The target is a polyketide cyclase/dehydrase and lipid transport protein from Actinomycetota, or possibly one domain of it: MIHNVHERELPVGTGQAGPLLDGILDPDRTIWPVERWLPMTMDRPLGVGARGGHGPIPYDCTAYEPGRLVEFTFAPSLGLKGTHSLEVLPGPRHGTSLLRHTIAGRPEGVMRLLWPLVIRWLHDALLEDLLDRAAAAVGHPPARPNRWPLWTRLCYRFLETKPSPQTTTRARPE

The starting design is a minibinder of 68 residues: MLTEEEIYKEMKKDIKEMDRMYNIMKFLVEKGLLKLKGSPKEFKEYYEKYKKEYFEYYKKYYRRRRRR

Modelled complex:
Amino acid sequence: MIHNVHERELPVGTGQAGPLLDGILDPDRTIWPVERWLPMTMDRPLGVGARGGHGPIPYDCTAYEPGRLVEFTFAPSLGLKGTHSLEVLPGPRHGTSLLRHTIAGRPEGVMRLLWPLVIRWLHDALLEDLLDRAAAAVGHPPARPNRWPLWTRLCYRFLETKPSPQTTTRARPE
Amino acid sequence: MLTEEEIYKEMKKDIKEMDRMYNIMKFLVEKGLLKLKGSPKEFKEYYEKYKKEYFEYYKKYYRRRRRR
């Protein structure tokens, strides 16, 4: 069983954090770290029945509560039986919020190897980049930006995790 | 504060774990279950070169932290 959680306390209330969740598909304001990672795309706006994914990872929206929760269910073809979700919750300190992403599911077949060897490393890096971007979007960029582990950098370089050179031009990291 | 021998020992342990992950990944690529951006030969050559340089990079990182 997979239960993978990434979260960040934001120094703003849920009313200011909620729009970050709602705007995840909007290229002008997304917290999805599109400079380094293949974007999340859907065939329609967020809502139950929207179909899409990011890169090789297909999923459909199965719950949506504006400003509070969005849930996606992985397509059966992925081999991960479960969901991933993004939530905005009241934070532990007064006037703050908690932005939380959760994967909960059962890997099947080859995914039982792919998850611990590759996908979890890339996912962890994607989500921590996303949470850094969320913090910056509310005016409080982290003092120490996310640094990828060595294995993650190797996986990223040799796997199809970002737009191809023929479809986009990407900035080189410096 | 770690000595160079302790740093080397930790780095060898990390490299051993990476070798294990690399070999399983290579197997998945050979079976068509995972697709690489380049050739498997390019991936192997990059990985081997990177392992050789990994210890030297890590030593420089520790030296820089001690200077500041």
């Amino acid at each position: 069983m997979i239960h993978n959680v990434h979260e960040r306390e934001l120094p703003v209330g849920t009313g200011q954090a909620g729009p970050l969740l709602d705007g995840i598909l909007d290229p002008d304001r997304t917290i999805w770290p599109v400079e380094r990672w293949l974007p999340m795309t859907m065939d329609r706006p967020l809502g139950v029945g929207a179909r899409g994914g990011h890169g090789p990872i297909p999923y459909d929206c199965t719950a949506y509560e504006p400003g509070r929760l969005v849930e996606f269910t992985f397509a059966p073809s992925l081999g991960l039986k479960g969901t991933h979700s993004l939530e905005v919750l009241p934070g532990p300190r007064h006037g703050t919020s908690l932005l939380r992403h959760t994967i909960a599911g059962r890997p099947e077949g080859v995914m039982r190897l792919l998850w611990p060897l590759v996908i979890r490393w890339l996912h962890d890096a994607l989500l921590e980049d996303l949470l850094d971007r969320a913090a910056a979007a509310v005016g409080h960029p982290p003092a120490r930006p996310n640094r990828w582990p060595l294995w993650t950098r190797l996986c990223y370089r040799f796997l199809e995790t970002k737009p191809s050179p023929q479809t986009t031009t990407r900035a080189r990291p410096e | 504060m770690l000595t160079e021998e302790e740093i080397y020992k930790e780095m060898k342990k990390d490299i051993k774990e990476m070798d294990r992950m690399y070999n399983i990944m290579k197997f998945l690529v050979e079976k068509g279950l995972l697709k690489l951006k380049g050739s498997p030969k390019e991936f192997k050559e990059y990985y081997e070169k990177y392992k050789k340089e990994y210890f030297e990079y890590y030593k420089k990182y520790y030296r820089r932290r001690r200077r500041r």

Nothing here has been assayed: the structures and all effects on binding are model predictions.

The site combines two helical stretches of the target, one bearing Val110, Leu113, Leu117 and Trp121, the other Leu150, Trp151, Leu154 and Phe158. Charged residues and loops border this largely hydrophobic surface. The binder faces it with two helices and their connecting loop. Below, residues numbered above 100 belong to the target and all others to the binder. Each variant is made from the working design, the best so far, and compared with it.

For the binder carrying M21L, L33F and F43E, association with the target is predicted to be less favorable than for the starting design. Originally, Met21 in the first helix rests against target Leu117, Trp121 and Trp151, loop residue Leu33 meets Val110, and Phe43 in the second helix meets Phe158. The variant has no reliable pose, so its contacts are unknown. Putting a carboxylate in place of a ring that faces Phe158 is one plausible cost.

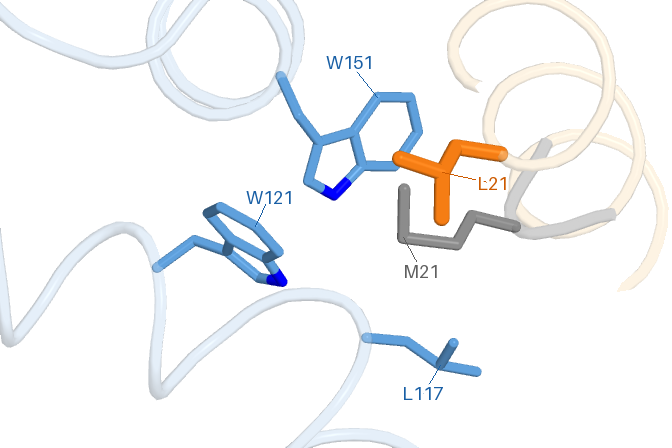
M21L near target Leu117, Trp121 and Trp151, with the old side chain in gray, the new one in orange and target residues in blue. Only one of the repeated predictions is pictured each time, with dashes for its possible hydrogen bonds; only those that persist from model to model count as bonds in the text.

Together, L34E, L36V and Y46D are likely detrimental to binding. In the starting design, Leu34 lies against target Leu159, Leu36 grazes Phe158 and Leu159, and Tyr46 covers Leu154, Arg157 and Phe158. The variant cannot be placed with confidence. Two of its swaps bring acids to mostly nonpolar partners, which may make shedding water at the interface costly.

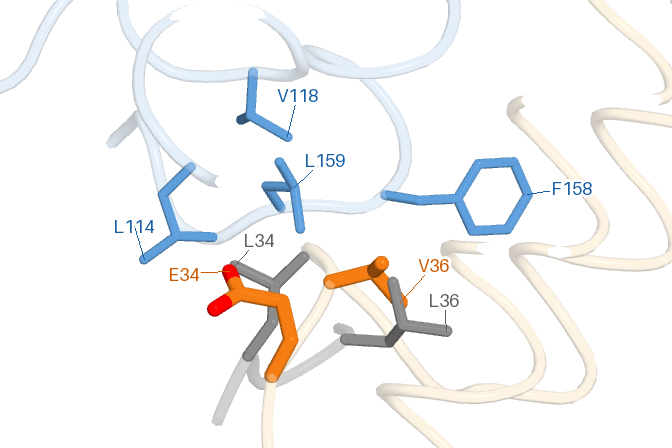
L34E and L36V, laid onto the earlier pose, with target Leu114, Val118, Phe158 and Leu159.

With E4D, M21L and K26D, predicted affinity is diminished, and the starting design stays. Again the binding geometry is uncertain. Only Met21 had steady target contacts, so suspicion falls on the branched leucine replacing it. However, aspartate is a poor helix former, and two new ones could also weaken the first helix.

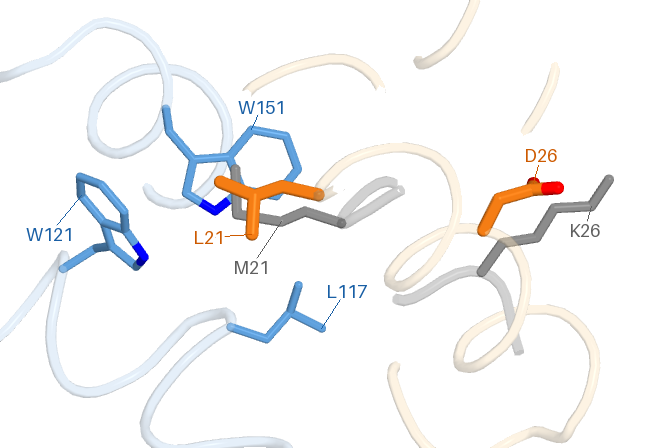
M21L and K26D, with target Leu117, Trp121 and Trp151.

Next to the starting design, the M18F, M21N, Y54M variant is predicted to bind far better, and it becomes the working design. Phe18 keeps methionine's partners, target Leu150 and Trp151, but offers them a broad, rigid ring. The shorter Asn21 retains Leu117 and Trp151 and gives up Trp121, which binder Glu17 now touches. Met54 meets Leu150 as tyrosine did. Elsewhere, Glu42 reaches Phe158, while Leu33 and Tyr47 lose their contacts. A closer fit around Trp151 is a reasonable inference, though the credit cannot be divided among the swaps.

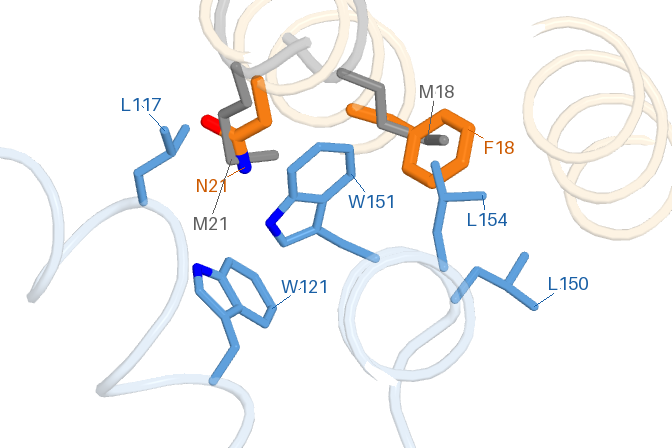
M21N and M18F, with target Leu117, Trp121, Leu150, Trp151 and Leu154.

The computed affinity of the N21A, Y22L, K37Q variant comes out far behind the working design, with no dependable pose. Alanine offers less surface than Asn21 to target Leu117 and Trp151, whereas Tyr22 was only brushing Trp151. In the loop, Lys37 lay along Phe158, Leu159 and Glu160 and hydrogen-bonded to the backbone of the first two. Glutamine could in principle keep a bond made through the main chain, but it lacks lysine's reach and charge.

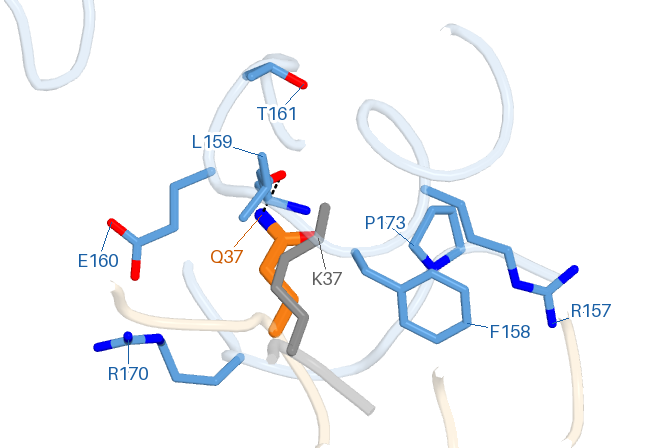
K37Q, with target residues including Phe158, Leu159 and Glu160.

For the binder carrying F18Q and L28N, modelled association is strongly disfavored. Both swaps put polar amides where first-helix side chains covered hydrophobic surface: Phe18 on target Leu150 and Trp151, and Leu28 on Leu113. No convincing complex emerges, perhaps because these partners offer an amide little in exchange for the water it loses.

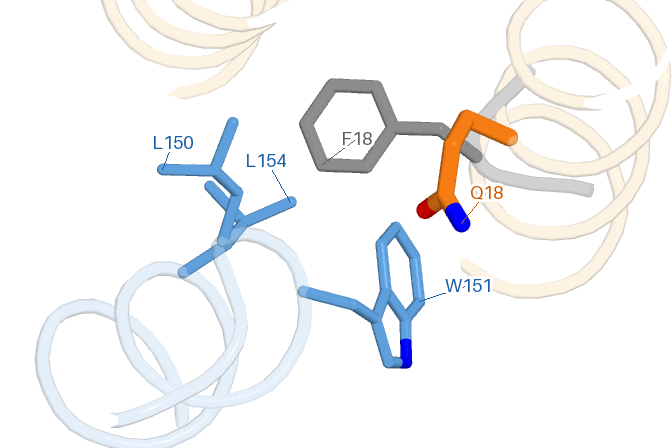
F18Q, with target Leu150, Trp151 and Leu154.

The pair F18L and M54Y is likely very detrimental to binding. Leu18 still touches target Trp151 but no longer Leu150, while the restored Tyr54 meets Leu150 as methionine did. Binder Tyr46 and Tyr47 pick up Leu154, but the Glu17 and Glu42 contacts disappear, as does a hydrogen bond from Tyr46 to Arg157. Since Asn21 is still present, it evidently cannot sustain the earlier gain in this setting. Phe18, Met54 or both appear to matter.

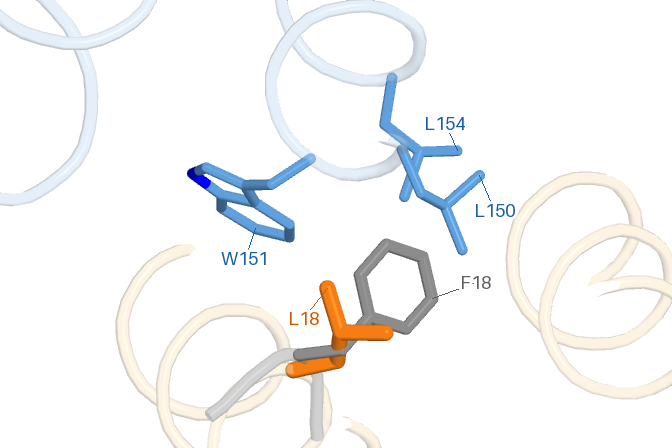
F18L, with target Leu150, Trp151 and Leu154.

With E42R and F43L, predicted affinity improves, and both second-helix swaps enter the working design. Leu43 keeps phenylalanine's contacts with target Leu154 and Phe158. Arg42 still lies on Phe158, although its charge now sits near the like charge of Arg157. Farther away, binder Leu2 meets Arg144, Glu10 forms a salt bridge with that arginine, and Asp14 touches Pro149, while Lys37 lets go of Phe158 and Leu159. The gain may come from these new first-helix contacts, since the local changes do not explain it.

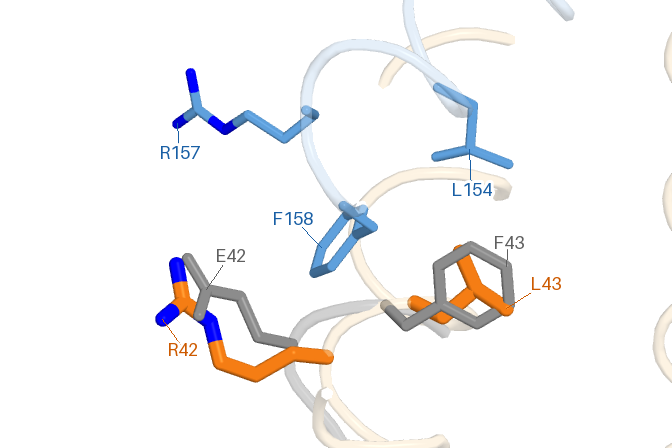
F43L and E42R, with target Leu154, Arg157 and Phe158.

Next to this working design, the E17H, Y50K variant is expected to bind far worse. Glu17 had rested on target Trp121, and Tyr50 on Arg153 and Leu154. The new pose is unreliable, but both swaps make the binder more positive, and lysine replaces a ring beside an arginine. Repulsion and lost packing could each contribute.

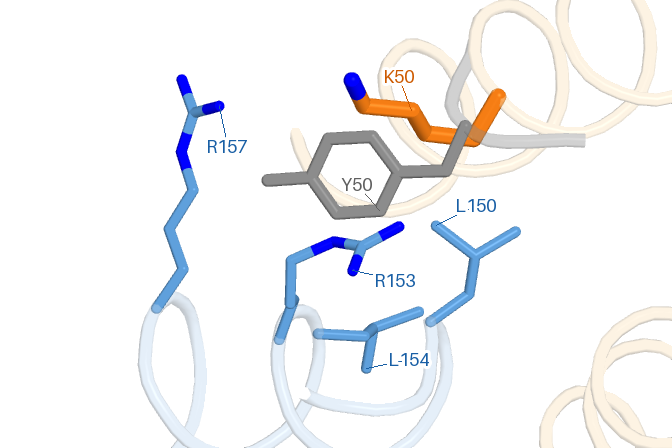
Y50K, with target Leu150, Arg153, Leu154 and Arg157.

The predicted affinity of the F18Y, Y47I, E53S variant comes out far behind. Tyr18 keeps target Leu150 and Trp151 but loses Leu154. Ile47 settles against Leu154, which tyrosine only skimmed, and Ser53 gives up a faint contact with Arg153. The binder shifts, recovering the Lys37 contacts but losing those of Leu2, Glu10 and Asp14. The added hydroxyl at position 18 may fit poorly among nonpolar neighbors, though it is not tested alone.

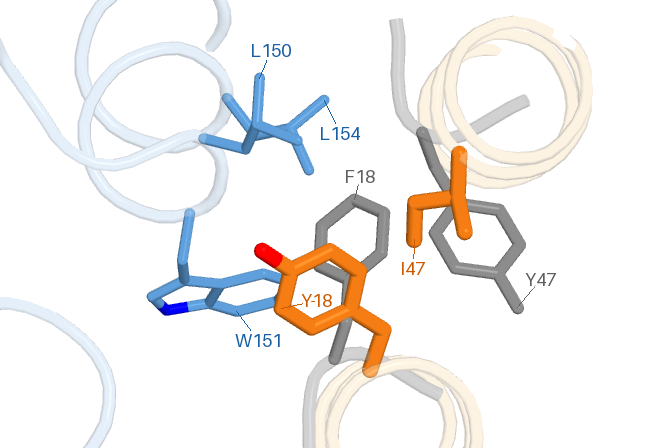
F18Y and Y47I near target Leu150, Trp151 and Leu154, with the old binder laid onto the new pose.

For the binder carrying L34V and L43F, association is predicted to be more favorable, and this becomes the working design. Val34 drops leucine's marginal contacts with target Leu114 and Leu117. The restored Phe43 reaches Trp151 as well as Leu154 and Phe158, suggesting that a ring spans this patch better than leucine does. Lys37 also regains its backbone hydrogen bond to Phe158 and its packing against Phe158 and Leu159. The earlier gain with Leu43 therefore need not reflect a preference for leucine.

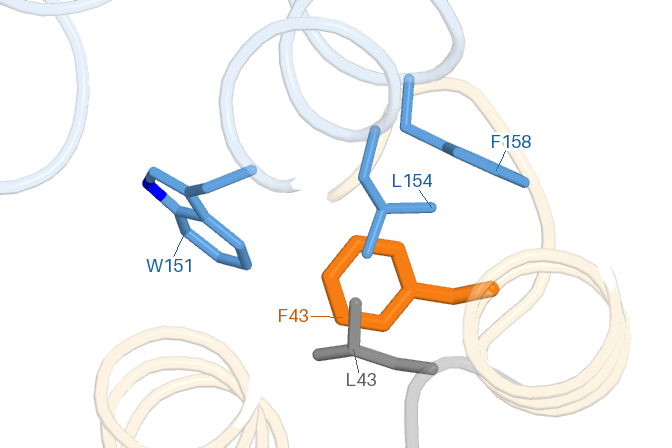
L43F, with target Trp151, Leu154 and Phe158.

The combination of F18M, N21L and R42E is likely very detrimental to binding, and leaves the pose unresolved. It removes the Phe18 ring from target Leu150, Trp151 and Leu154, and replaces Asn21 beside Leu117 and Trp151. Glu42 should relieve the repulsion from Arg157, but any such benefit is outweighed. Leucine at position 21 again accompanies a loss, so hydrophobic neighbors do not guarantee that a hydrophobic swap will suit.

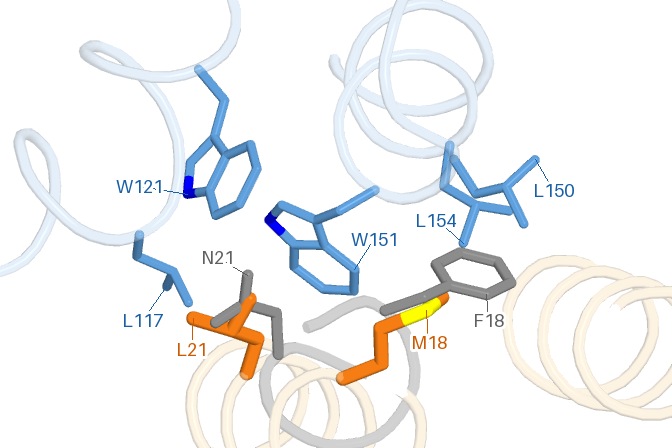
N21L and F18M, with target Leu117, Trp121, Leu150, Trp151 and Leu154.

With L2K, D19N and Y46P, predicted affinity improves, and all three are carried forward. Lys2 leaves target Arg144 and lies near the like-charged Arg147, while position 19 has no steady contact before or after. Pro46 trades tyrosine's contacts with Arg157 and Phe158 for one with Leu154, which binder Tyr50 releases along with Arg153. Proline usually strains a helix, so none of this looks helpful locally. However, binder Glu10 and Asp14 both gain salt bridges to Arg147, and these may account for the improvement.

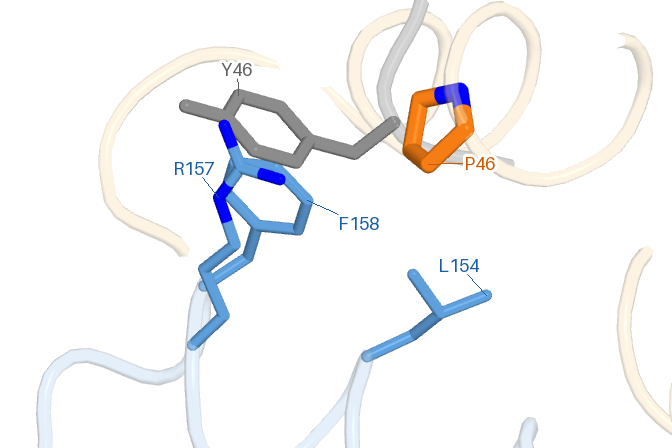
Y46P, with target Leu154, Arg157 and Phe158.

Next to the new working design, the D14W, K35H, F43P variant is predicted to bind far worse. No trustworthy pose is found. Tryptophan cannot replace the salt bridge from Asp14 to target Arg147, and it adds bulk near Pro149 and Leu150. Lys35 had lain against Glu160, the two joined by a backbone hydrogen bond. Pro43 removes the ring spanning Trp151, Leu154 and Phe158 and puts a second proline in that helix. Any of these changes could be costly.

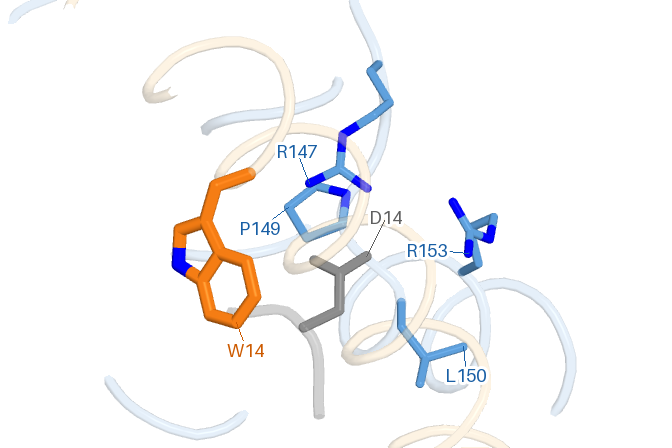
D14W, laid onto the earlier pose, with target Arg147, Pro149, Leu150 and Arg153.

The modelled affinity of the K2R, F18L, K37I variant comes out far behind. Arg2 touches target Arg144 but sits near two positive charges, Arg144 and Arg147. Leu18 contacts Leu150 and Trp151, whereas phenylalanine contacted Trp151 and Leu154. Ile37 meets Lys162, abandoning lysine's backbone bond and its packing from Phe158 to Glu160. Binder Leu28 also loses Leu113 and Leu117. New contacts from Pro46, Tyr50 and Met54 apparently do not compensate.

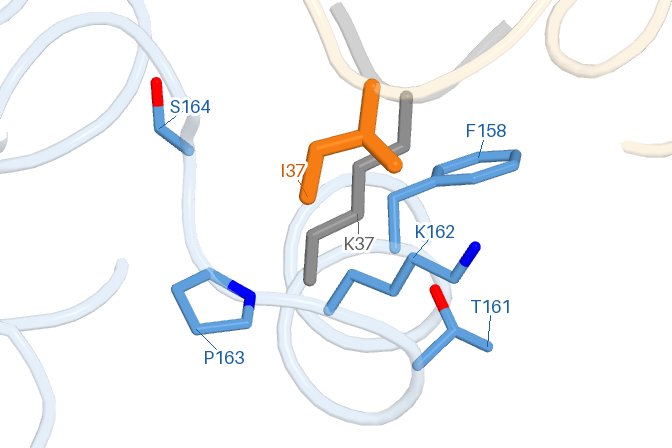
K37I near target Phe158, Thr161 and Lys162, with the old binder laid onto the new pose.

For the binder carrying F18H and L36F, association is predicted to be strongly disfavored. His18 touches target Leu150, Trp151 and Leu154 and even hydrogen-bonds to the Trp151 backbone. In the loop, Phe36 meets Phe158 where leucine met Leu159. The binder moves, however, and the packing of Glu10 on Arg147 and Leu28 on Leu113 is lost. A new hydrogen bond may not repay the burial of a polar ring or the disturbance of a bulkier loop.

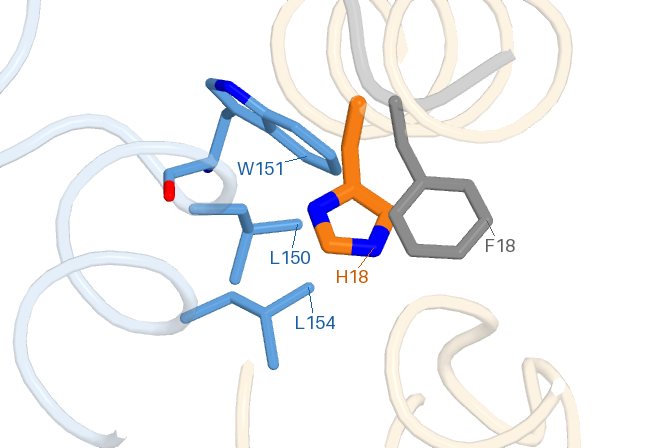
F18H, with target Leu150, Trp151 and Leu154.

The pair L33V and K37R is likely very detrimental to binding. The shorter Val33 loses target Val110 and only grazes Leu113. Arg37 preserves lysine's charge but makes no steady contact, giving up the backbone bond to Phe158 and the neighboring packing. The pose shifts, and Glu10 and Leu28 again lose packing contacts. Even conservative swaps in this loop seem able to reposition the binder.

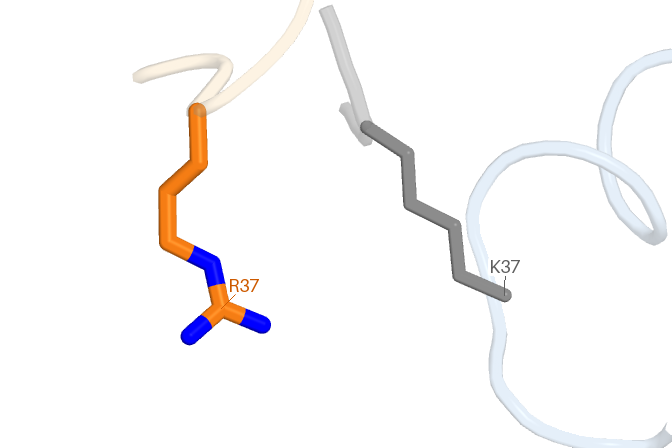
K37R, with the old binder laid onto the new pose and no target residue close enough to be drawn.

The best design overall carries L2K, M18F, D19N, M21N, L34V, E42R, Y46P and Y54M. It has a confidently modelled interface and is predicted to bind far better than the starting design.

Its sequence is: MKTEEEIYKEMKKDIKEFNRNYNIMKFLVEKGLVKLKGSPKRFKEPYEKYKKEMFEYYKKYYRRRRRR

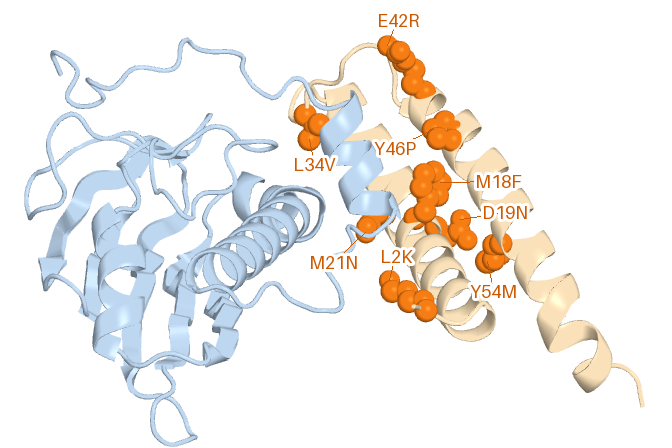
The whole final complex, with the target in pale blue, the binder in pale orange and side chains that differ from the start as orange spheres.

The predictions favor a binder that covers target Trp151, Leu154 and Phe158 with nonpolar rings, here Phe18 and Phe43. Every variant that replaces Phe18 fares much worse, while position 43 also tolerates leucine. Along the first helix, Asn21, Ile24, Met25 and Leu28 cover the patch around Leu117, with asparagine favored at 21 over the alanine and leucine tried. At the rim, acids at binder positions 6, 10 and 14 pair with target Arg144 and Arg147. In the loop, Leu33 meets Val110, and Lys35 and Lys37 form backbone hydrogen bonds with Glu160 and Phe158.

The same predictions argue against acids facing the hydrophobic surface, polar replacements for Phe18 or Leu28, and substitutes for Lys37, even arginine. Because the swaps always came in groups, each preference is an inference, and Lys2, Arg42 and Pro46 may be tolerated rather than helpful.